# An antibody Fv against a Lacal_2735 family protein

The starting design is an antibody Fv that sits across two helices of a Lacal_2735 family protein and the short loop joining them. All structures and binding effects here are computed; none is measured.

Target: MTNRQFFDRVVQLRRFQKEYFATRSRESLQQAKALEKEIDDEIARVQKILASREQQQPPNLFNQ

Starting design: VH: EVQLVQSGAEVKKPGSSVKVSCKASGGSLRNYTYSWVRQAPGQGLEWMGVIVLLFDILNYAQKFQGRVTITADESTSTAYMELSSLRSEDTAVYYCARVNILLPAPDNIAYWGQGTLVTVSS VL: NFMLTQPHSVSESPGKTVTISCTRSSGSIGLQVVQWYQQRPGSAPTTVIYDDDERPSGVPDRFSGSIDSSSNSASLTISGLKTEDEADYYCQSADYDLRTGVFGGGTKLTVL

Predicted starting complex, target first:
Amino acid sequence: MTNRQFFDRVVQLRRFQKEYFATRSRESLQQAKALEKEIDDEIARVQKILASREQQQPPNLFNQ
Amino acid sequence: EVQLVQSGAEVKKPGSSVKVSCKASGGSLRNYTYSWVRQAPGQGLEWMGVIVLLFDILNYAQKFQGRVTITADESTSTAYMELSSLRSEDTAVYYCARVNILLPAPDNIAYWGQGTLVTVSS
Amino acid sequence: NFMLTQPHSVSESPGKTVTISCTRSSGSIGLQVVQWYQQRPGSAPTTVIYDDDERPSGVPDRFSGSIDSSSNSASLTISGLKTEDEADYYCQSADYDLRTGVFGGGTKLTVL
């Protein structure tokens, strides 16, 4: 997903979390859980890409 | 392992106030809900109110509206519940409980303090 | 606002199954999540079921939760009863409009 899309997902997660803890609505909980999973899946995908790029570069001052 | 340590037992006279503290080991208060629940001798659990700093949530049970004040001090990682205009029927064990709101599901469950006995007697 | 009604007490023999009901007086049981707490004498409550039917880590799978929309109730079922299950049990839900928590009256489980 794009950086804009990721930001929008985090904003929506925060809104559903706030609604859930204010009302304990089952629907708000389900929406928050779905967004948590989507965000976690995207984080994992990006972490694999970054790990692959670091393995392809020799260590130096610019790679840390 | 989460530990919530509440202030010690108190004996109060009718018409006075009590302020019970709930100190958490580790973590920012902003990452948690803090709920207050009481239990009169031989009775069930009674929900009093909740504070959630991260979301600016502060709600009280209608029964306690106007007498209860729930606050938090982030610098000391301590939540407080103050109950004013005490009556003999306010004699109870007062519990704080918290839920970590930043942990992924499924184990976002309440962890309870040990309870604080408040006795209101003339 | 509403009430959650639980039986005052239930009893059953070790190894058997018990079900504790939690009936909501108004509004749908299905719209706010239900939590279940166990309280042993002299101790603070602990969670045995959250989000209607989920078990926390460390809670045996003989504890289960369910929702029945037709009777507007939640249930806690404990199979394979052990003497250590003897405790008070509370359901909890929420009032959507008031944004408050609501406990059931509690059920004393005796294992004999």
């Amino acid at each position: 997903m794009t950086n804009r899309q990721f930001f929008d997902r985090v904003v929506q997660l925060r809104r559903f979390q706030k609604e859930y803890f204010a009302t304990r609505s089952r629907e708000s909980l389900q929406q928050a859980k779905a967004l948590e999973k989507e965000i976690d899946d995207e984080i994992a995908r990006v972490q694999k890409i970054l790990a692959s790029r670091e393995q392809q570069q020799p260590p130096n001052l610019f790679n840390q | 392992e989460v530990q919530l340590v509440q202030s010690g037992a108190e004996v109060k006279k009718p018409g006075s106030s009590v302020k019970v503290s709930c100190k958490a080991s580790g973590g920012s208060l902003r990452n948690y809900t803090y709920s207050w629940v009481r239990q009169a001798p031989g009775q069930g659990l009674e929900w009093m109110g909740v504070i959630v700093l991260l979301f600016d949530i502060l709600n009280y049970a209608q029964k306690f509206q106007g007498r209860v004040t729930i606050t938090a001090d982030e610098s000391t990682s301590t939540a407080y519940m103050e109950l004013s205009s005490l009556r003999s029927e306010d004699t109870a064990v007062y519990y704080c409980a918290r839920v970590n709101i930043l942990l992924p599901a499924p184990d976002n469950i309440a962890y309870w303090g040990q309870g604080t006995l408040v006795t209101v007697s003339s | 606002n509403f009430m959650l009604t639980q039986p005052h007490s239930v009893s059953e023999s070790p190894g058997k199954t018990v079900t504790i009901s939690c009936t909501r007086s108004s509004g749908s049981i299905g719209l706010q999540v239900v939590q279940w707490y166990q309280q042993r004498p002299g101790s603070a409550p602990t969670t045995v079921i959250y989000d209607d039917d989920e078990r926390p880590s460390g809670v045996p799978d003989r504890f289960s939760g369910s929702i029945d929309s037709s009777s507007n109730s939640a249930s806690l079922t404990i199979s394979g009863l052990k003497t250590e299950d003897e405790a008070d049990y509370y359901c909890q839900s929420a009032d959507y409009d008031l944004r408050t928590g609501v406990f059931g009256g509690g059920t004393k489980l005796t294992v004999l």

Numbering is sequential along each chain. Antibody residues are labelled heavy or light, and unlabelled residues belong to the target.

The heavy chain lies against the first of these helices, with heavy T33, I57 and I101 around the target's F21. The light chain holds the connecting loop: the CDR-L1 backbone hydrogen-bonds to R24 and R26, and light D52 forms a salt bridge with R26.

## The first helix and the connecting loop

Round 1 tries heavy F55->K, replacing a ring that rests on Q17 and K18. Predicted binding is greatly reduced, and the variant cannot be placed reliably. Lysine probably gives up aromatic packing while bringing a like charge beside K18.

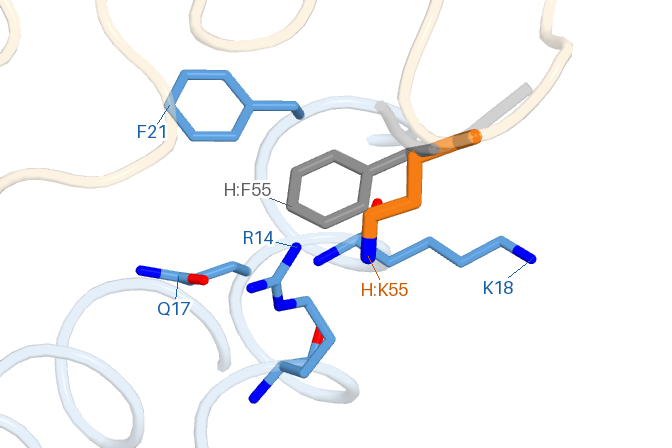
Heavy F55->K is overlaid on the earlier pose, with the old side chain gray, the new one orange, and target R14, Q17, K18 and F21 blue. Dashes in these pictures mark polar contacts in a single prediction; only those that persist from model to model count as bonds in the text.

Round 2 combines light G30->D, V33->W and Y96->T. The glycine backbone bonds to R26, the valine contacts Y20 and R26 and pairs backbones with R24, and the tyrosine lies on T23 and S25. The variant ranks far lower, with no dependable pose. Tryptophan may crowd the loop, but no substitution is isolated.

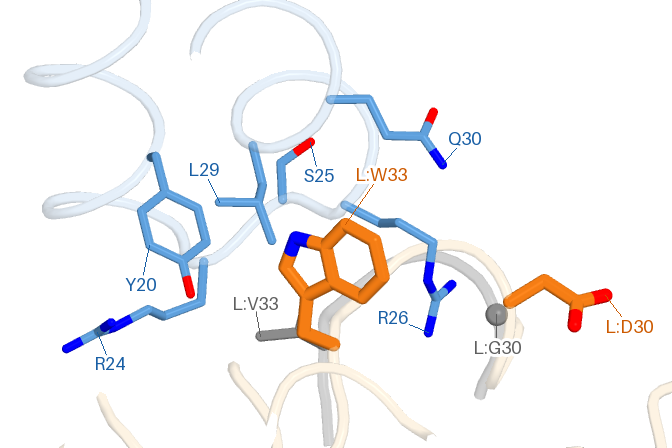
Light V33->W and G30->D are overlaid on the earlier pose near Y20, R24 and R26.

In round 3, light R99->E reverses the charge of a side chain touching A22. This is expected to hurt. The resulting geometry is uncertain, though the arginine's charge or reach may matter.

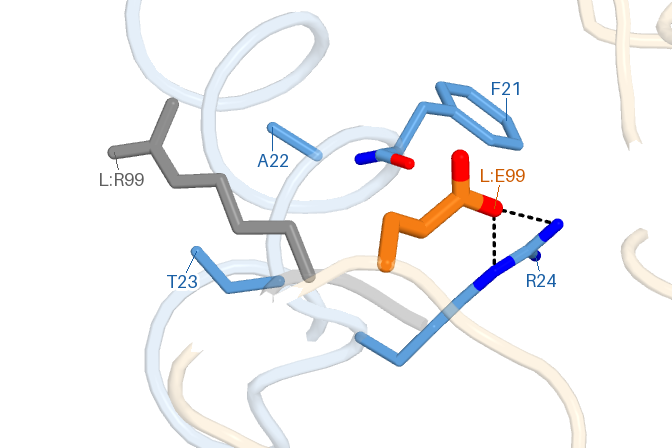
Light R99->E is shown with F21, A22, T23 and R24.

Round 4 returns to the ring over Q17 and K18 with heavy F55->Y. Predicted binding is essentially unchanged, so phenylalanine stays. Tyrosine keeps those contacts and also reaches F21. Set beside the lysine result, this suggests that a ring suits the site, where it can lie along the target side chains' methylene groups.

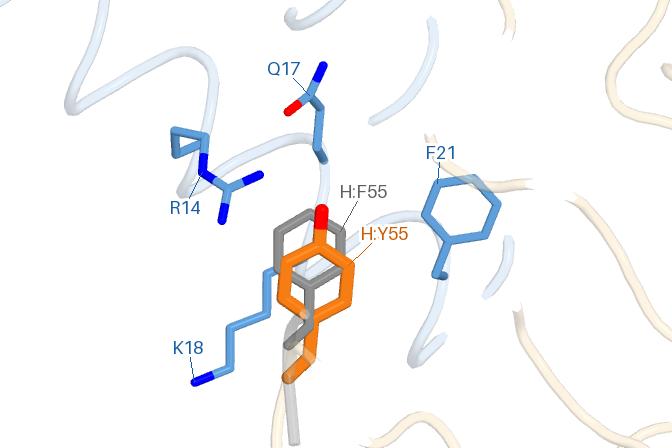
Heavy F55->Y is shown with R14, Q17, K18 and F21.

Light Y96->P, in round 5, removes the ring lying on T23 and S25. It ranks about level and is not kept. Proline only grazes T23, so the tyrosine's packing seems to contribute little.

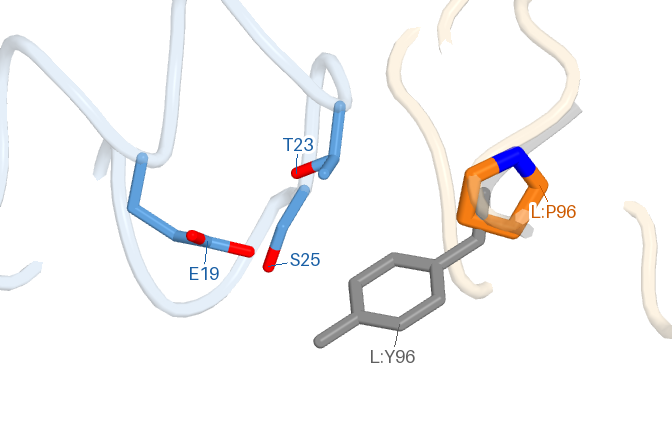
Light Y96->P is shown with E19, T23 and S25.

Round 6 makes heavy I57->K, light G30->W and light D51->Y. The isoleucine covers F21 and A22, the glycine backbone bonds to R26, and the aspartate touches L29. The combination is predicted to bind much worse, and its placement is unreliable. Burying a charge by F21 or adding bulk near the loop could each be responsible.

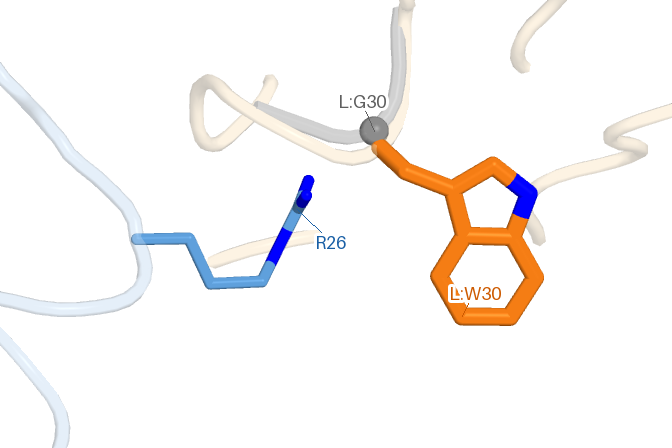
Light G30->W is overlaid on the earlier pose beside R26.

Round 7 tries heavy L54->Q, where leucine only brushes R14. The variant ranks higher and becomes the best design so far. Glutamine hydrogen-bonds to R14, and its amide oxygen, a natural acceptor for arginine, plausibly explains the gain.

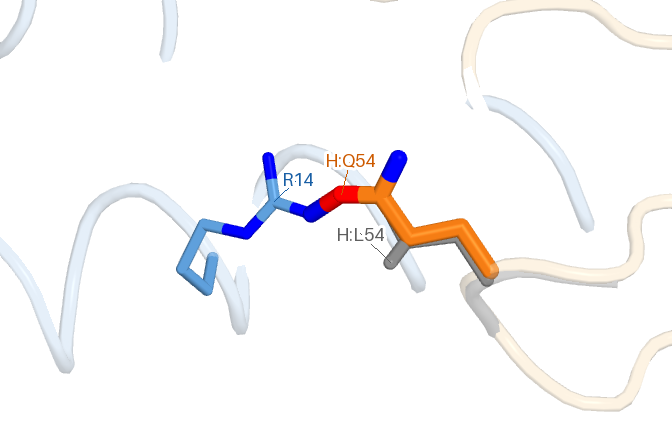
Heavy L54->Q is shown beside R14.

Round 8 combines light Q32->G, V33->I and R99->K. The glutamine rests on R24 and bonds to R26 through its backbone, while the valine contacts Y20, R24 and R26. The arginine now touches A22 and T23 and forms a salt bridge with E19. Predicted binding is sharply reduced, leaving no trustworthy pose. Glycine might loosen CDR-L1, or isoleucine might not fit, but the effects cannot be separated.

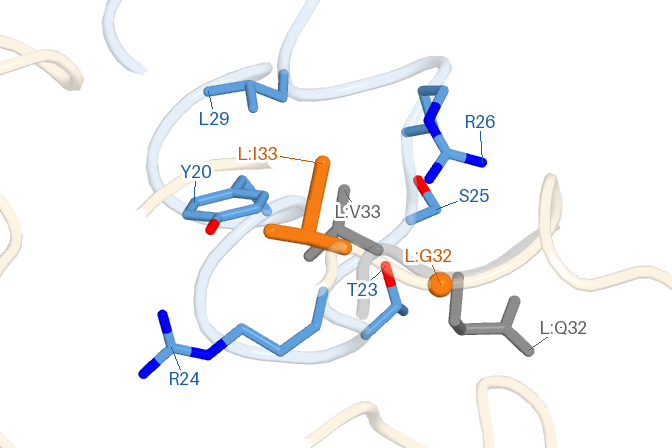
Light V33->I and Q32->G are shown with Y20, R24 and R26.

## CDR-H3 and the two helices

In round 9, heavy I101->L changes the branching of a side chain against F21. The ranking hardly moves, and the substitution is set aside. Leucine still touches F21, apparently serving equally well. Heavy L103 picks up Y20, F21 and L29 without evident benefit.

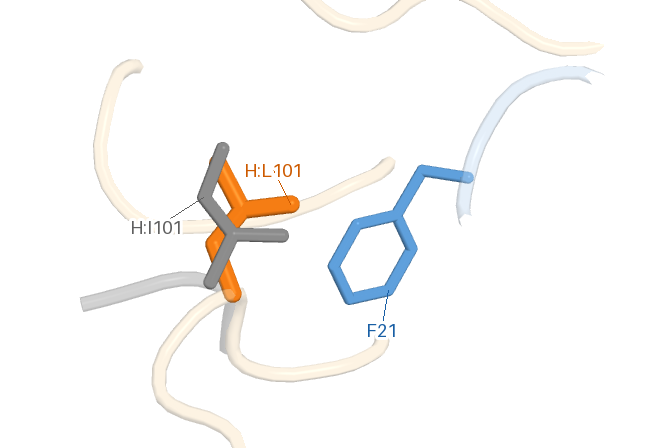
Heavy I101->L is shown against F21.

Round 10 makes heavy P104->N, where proline scarcely reaches E36 and D40 on the second helix. Predicted binding is improved, and this is carried forward. Asparagine settles against K33 and E36, hydrogen-bonding to the K33 backbone and, through both side chain and backbone, to E36. Proline has neither a polar side chain nor a backbone NH, which likely accounts for the difference. Elsewhere, heavy L103 gains packing on Y20, F21 and L29, while heavy Q54 loses its bond to R14.

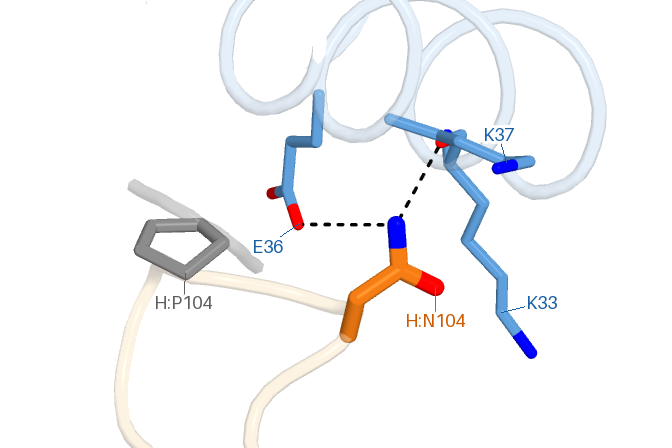
Heavy P104->N is shown with K33, E36 and K37, with the old binder overlaid on the new pose.

Round 11 brings together heavy Q54->F, I101->L and L102->R. The glutamine now just skims R14, the isoleucine sits on F21, and the outgoing leucine makes only glancing contact with Q17 and E36. The set is predicted to strengthen binding and becomes the best design so far.

Heavy F54 lies against R14, heavy L101 keeps F21 and adds a backbone hydrogen bond to Q17, and heavy R102 forms a salt bridge with D40. Heavy L103 also extends to A32 and K33. Since heavy I101->L was neutral alone, the salt bridge and the ring against arginine are the likelier contributors, though neither is tested separately.

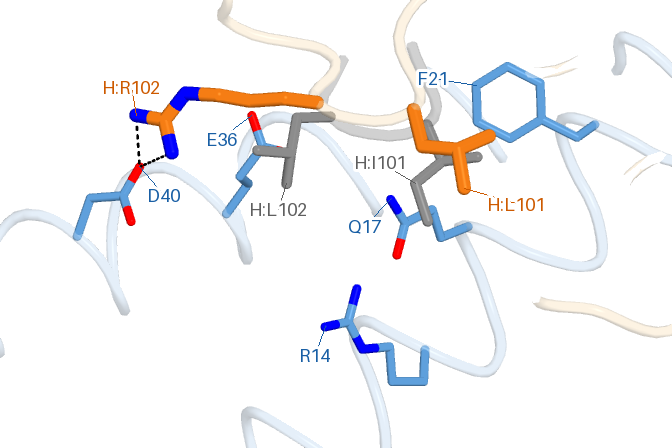
Heavy I101->L and L102->R are shown with Q17, F21, E36 and D40.

## The light-chain rim and the patch around F21

Round 12 tries light R99->L, where arginine rests on A22 and T23. This is predicted to weaken binding. Leucine retains only T23. With glutamate also ranking lower, the position seems to prefer a long, positive side chain, perhaps because E19 is nearby.

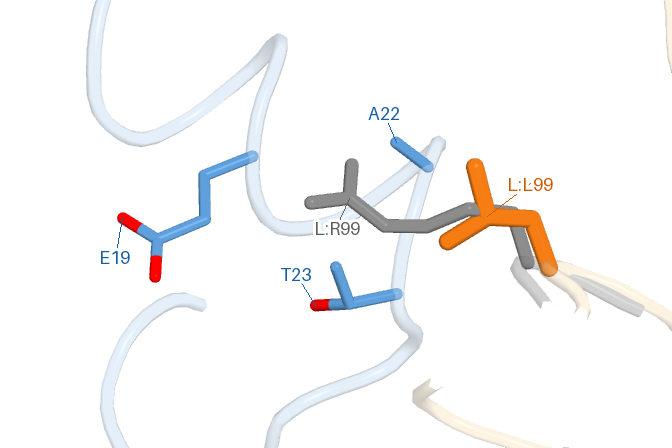
Light R99->L is shown with E19, A22 and T23.

Heavy L103->V, in round 13, shortens a residue that contacts Y20, F21, L29, A32 and K33 and bonds to E36 through its backbone. Predicted binding is about the same, so leucine remains. Valine keeps the backbone bond and trades packing on Y20 for E36. Heavy R102 also meets E36, and light D51 forms a salt bridge with K33, changes that may offset the smaller side chain.

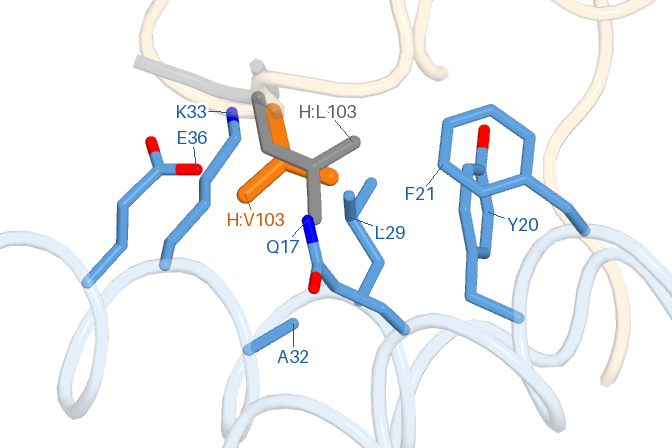
Heavy L103->V is shown among Y20, F21, L29, A32, K33 and E36.

Round 14 makes light I29->E at a position in marginal contact with R26. It is expected neither to help nor to hurt, and is not adopted. Glutamate finds no lasting partner on the target, which may be why its charge matters little. Nearby, the backbone bonding to R26 rearranges, lost at light G30 and altered at light L31. Light V33 gains contact with the target's L29, and light D51 pairs with K33.

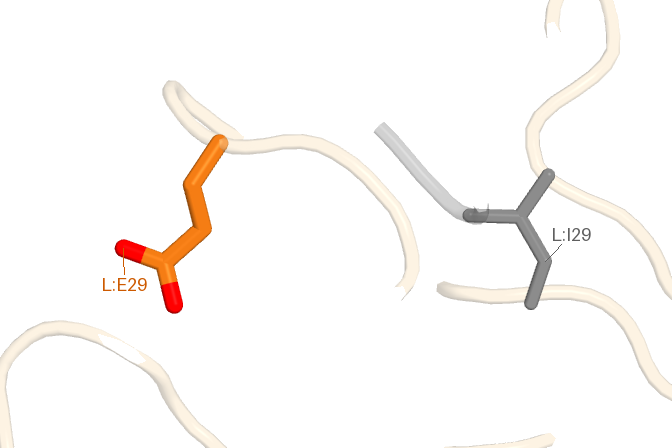
Light I29->E is shown with the old binder overlaid on the new pose and no target residue close enough to draw.

Round 15 combines heavy I57->L, heavy L103->I and light V33->T. The original isoleucine covers F21 and A22, the leucine spans both helices from Y20 to E36, and the valine meets Y20, R24 and R26. The variant ranks far lower and has no well-defined pose. Threonine may put a hydroxyl where nonpolar packing is preferred, or the altered branching may fit poorly.

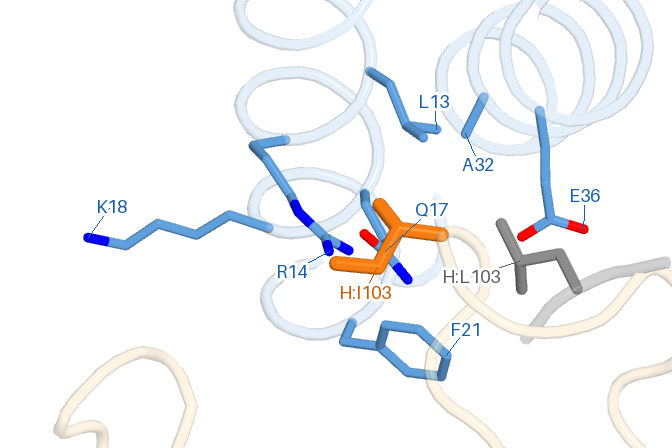
Heavy L103->I is overlaid on the earlier pose with Q17, F21, A32 and E36.

Round 16 tests heavy I57->L alone, at the contact with F21 and A22. Predicted binding is effectively unchanged, and isoleucine stays. Leucine touches K18 and A22 instead, while light Y96 regains S25. This tolerance suggests that the previous round's loss involves heavy L103->I, light V33->T or an interaction among the substitutions.

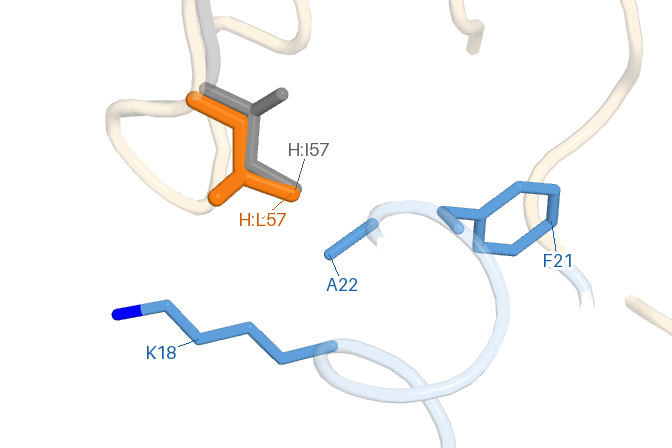
Heavy I57->L is shown with K18, F21 and A22.

## The whole interface

The best design overall comes from round 11. It carries heavy L54->F, I101->L, L102->R and P104->N, with the light chain unaltered. It is predicted to bind far better than the start, with moderate confidence in the modelled interface.

Final design: VH: EVQLVQSGAEVKKPGSSVKVSCKASGGSLRNYTYSWVRQAPGQGLEWMGVIVLFFDILNYAQKFQGRVTITADESTSTAYMELSSLRSEDTAVYYCARVNLRLNAPDNIAYWGQGTLVTVSS VL: NFMLTQPHSVSESPGKTVTISCTRSSGSIGLQVVQWYQQRPGSAPTTVIYDDDERPSGVPDRFSGSIDSSSNSASLTISGLKTEDEADYYCQSADYDLRTGVFGGGTKLTVL

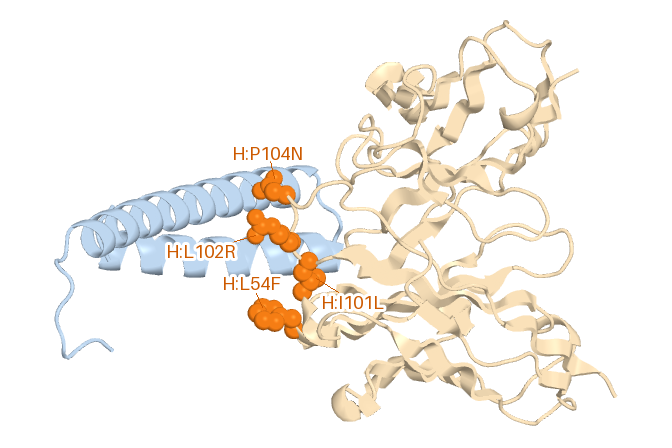
The final complex is shown with the target pale blue, the binder pale orange and the side chains that differ from the start as orange spheres.

The predictions favor a nonpolar center around F21, with aliphatic side chains at heavy 57, 101 and 103, each of which tolerates a conservative swap. Beside it, heavy 55 prefers an aromatic ring over Q17 and K18. The predicted gains come where contact starts out marginal. Heavy 104 favors asparagine for hydrogen bonding to K33 and E36, and heavy 54 a side chain that engages R14. Glutamine does that alone, whereas phenylalanine there and arginine at heavy 102, facing D40, are supported only as part of a set.

On the light chain, the predictions favor keeping arginine at light 99 and preserving the CDR-L1 backbone against R24 and R26. Every combination that alters light G30, Q32 or V33 ranks far lower, although none of these is changed alone. Light 29 and 96 appear more forgiving. The changes to avoid are lysine at heavy 55, glutamate or leucine at light 99, and grouped substitutions that disturb the grip on the target's loop.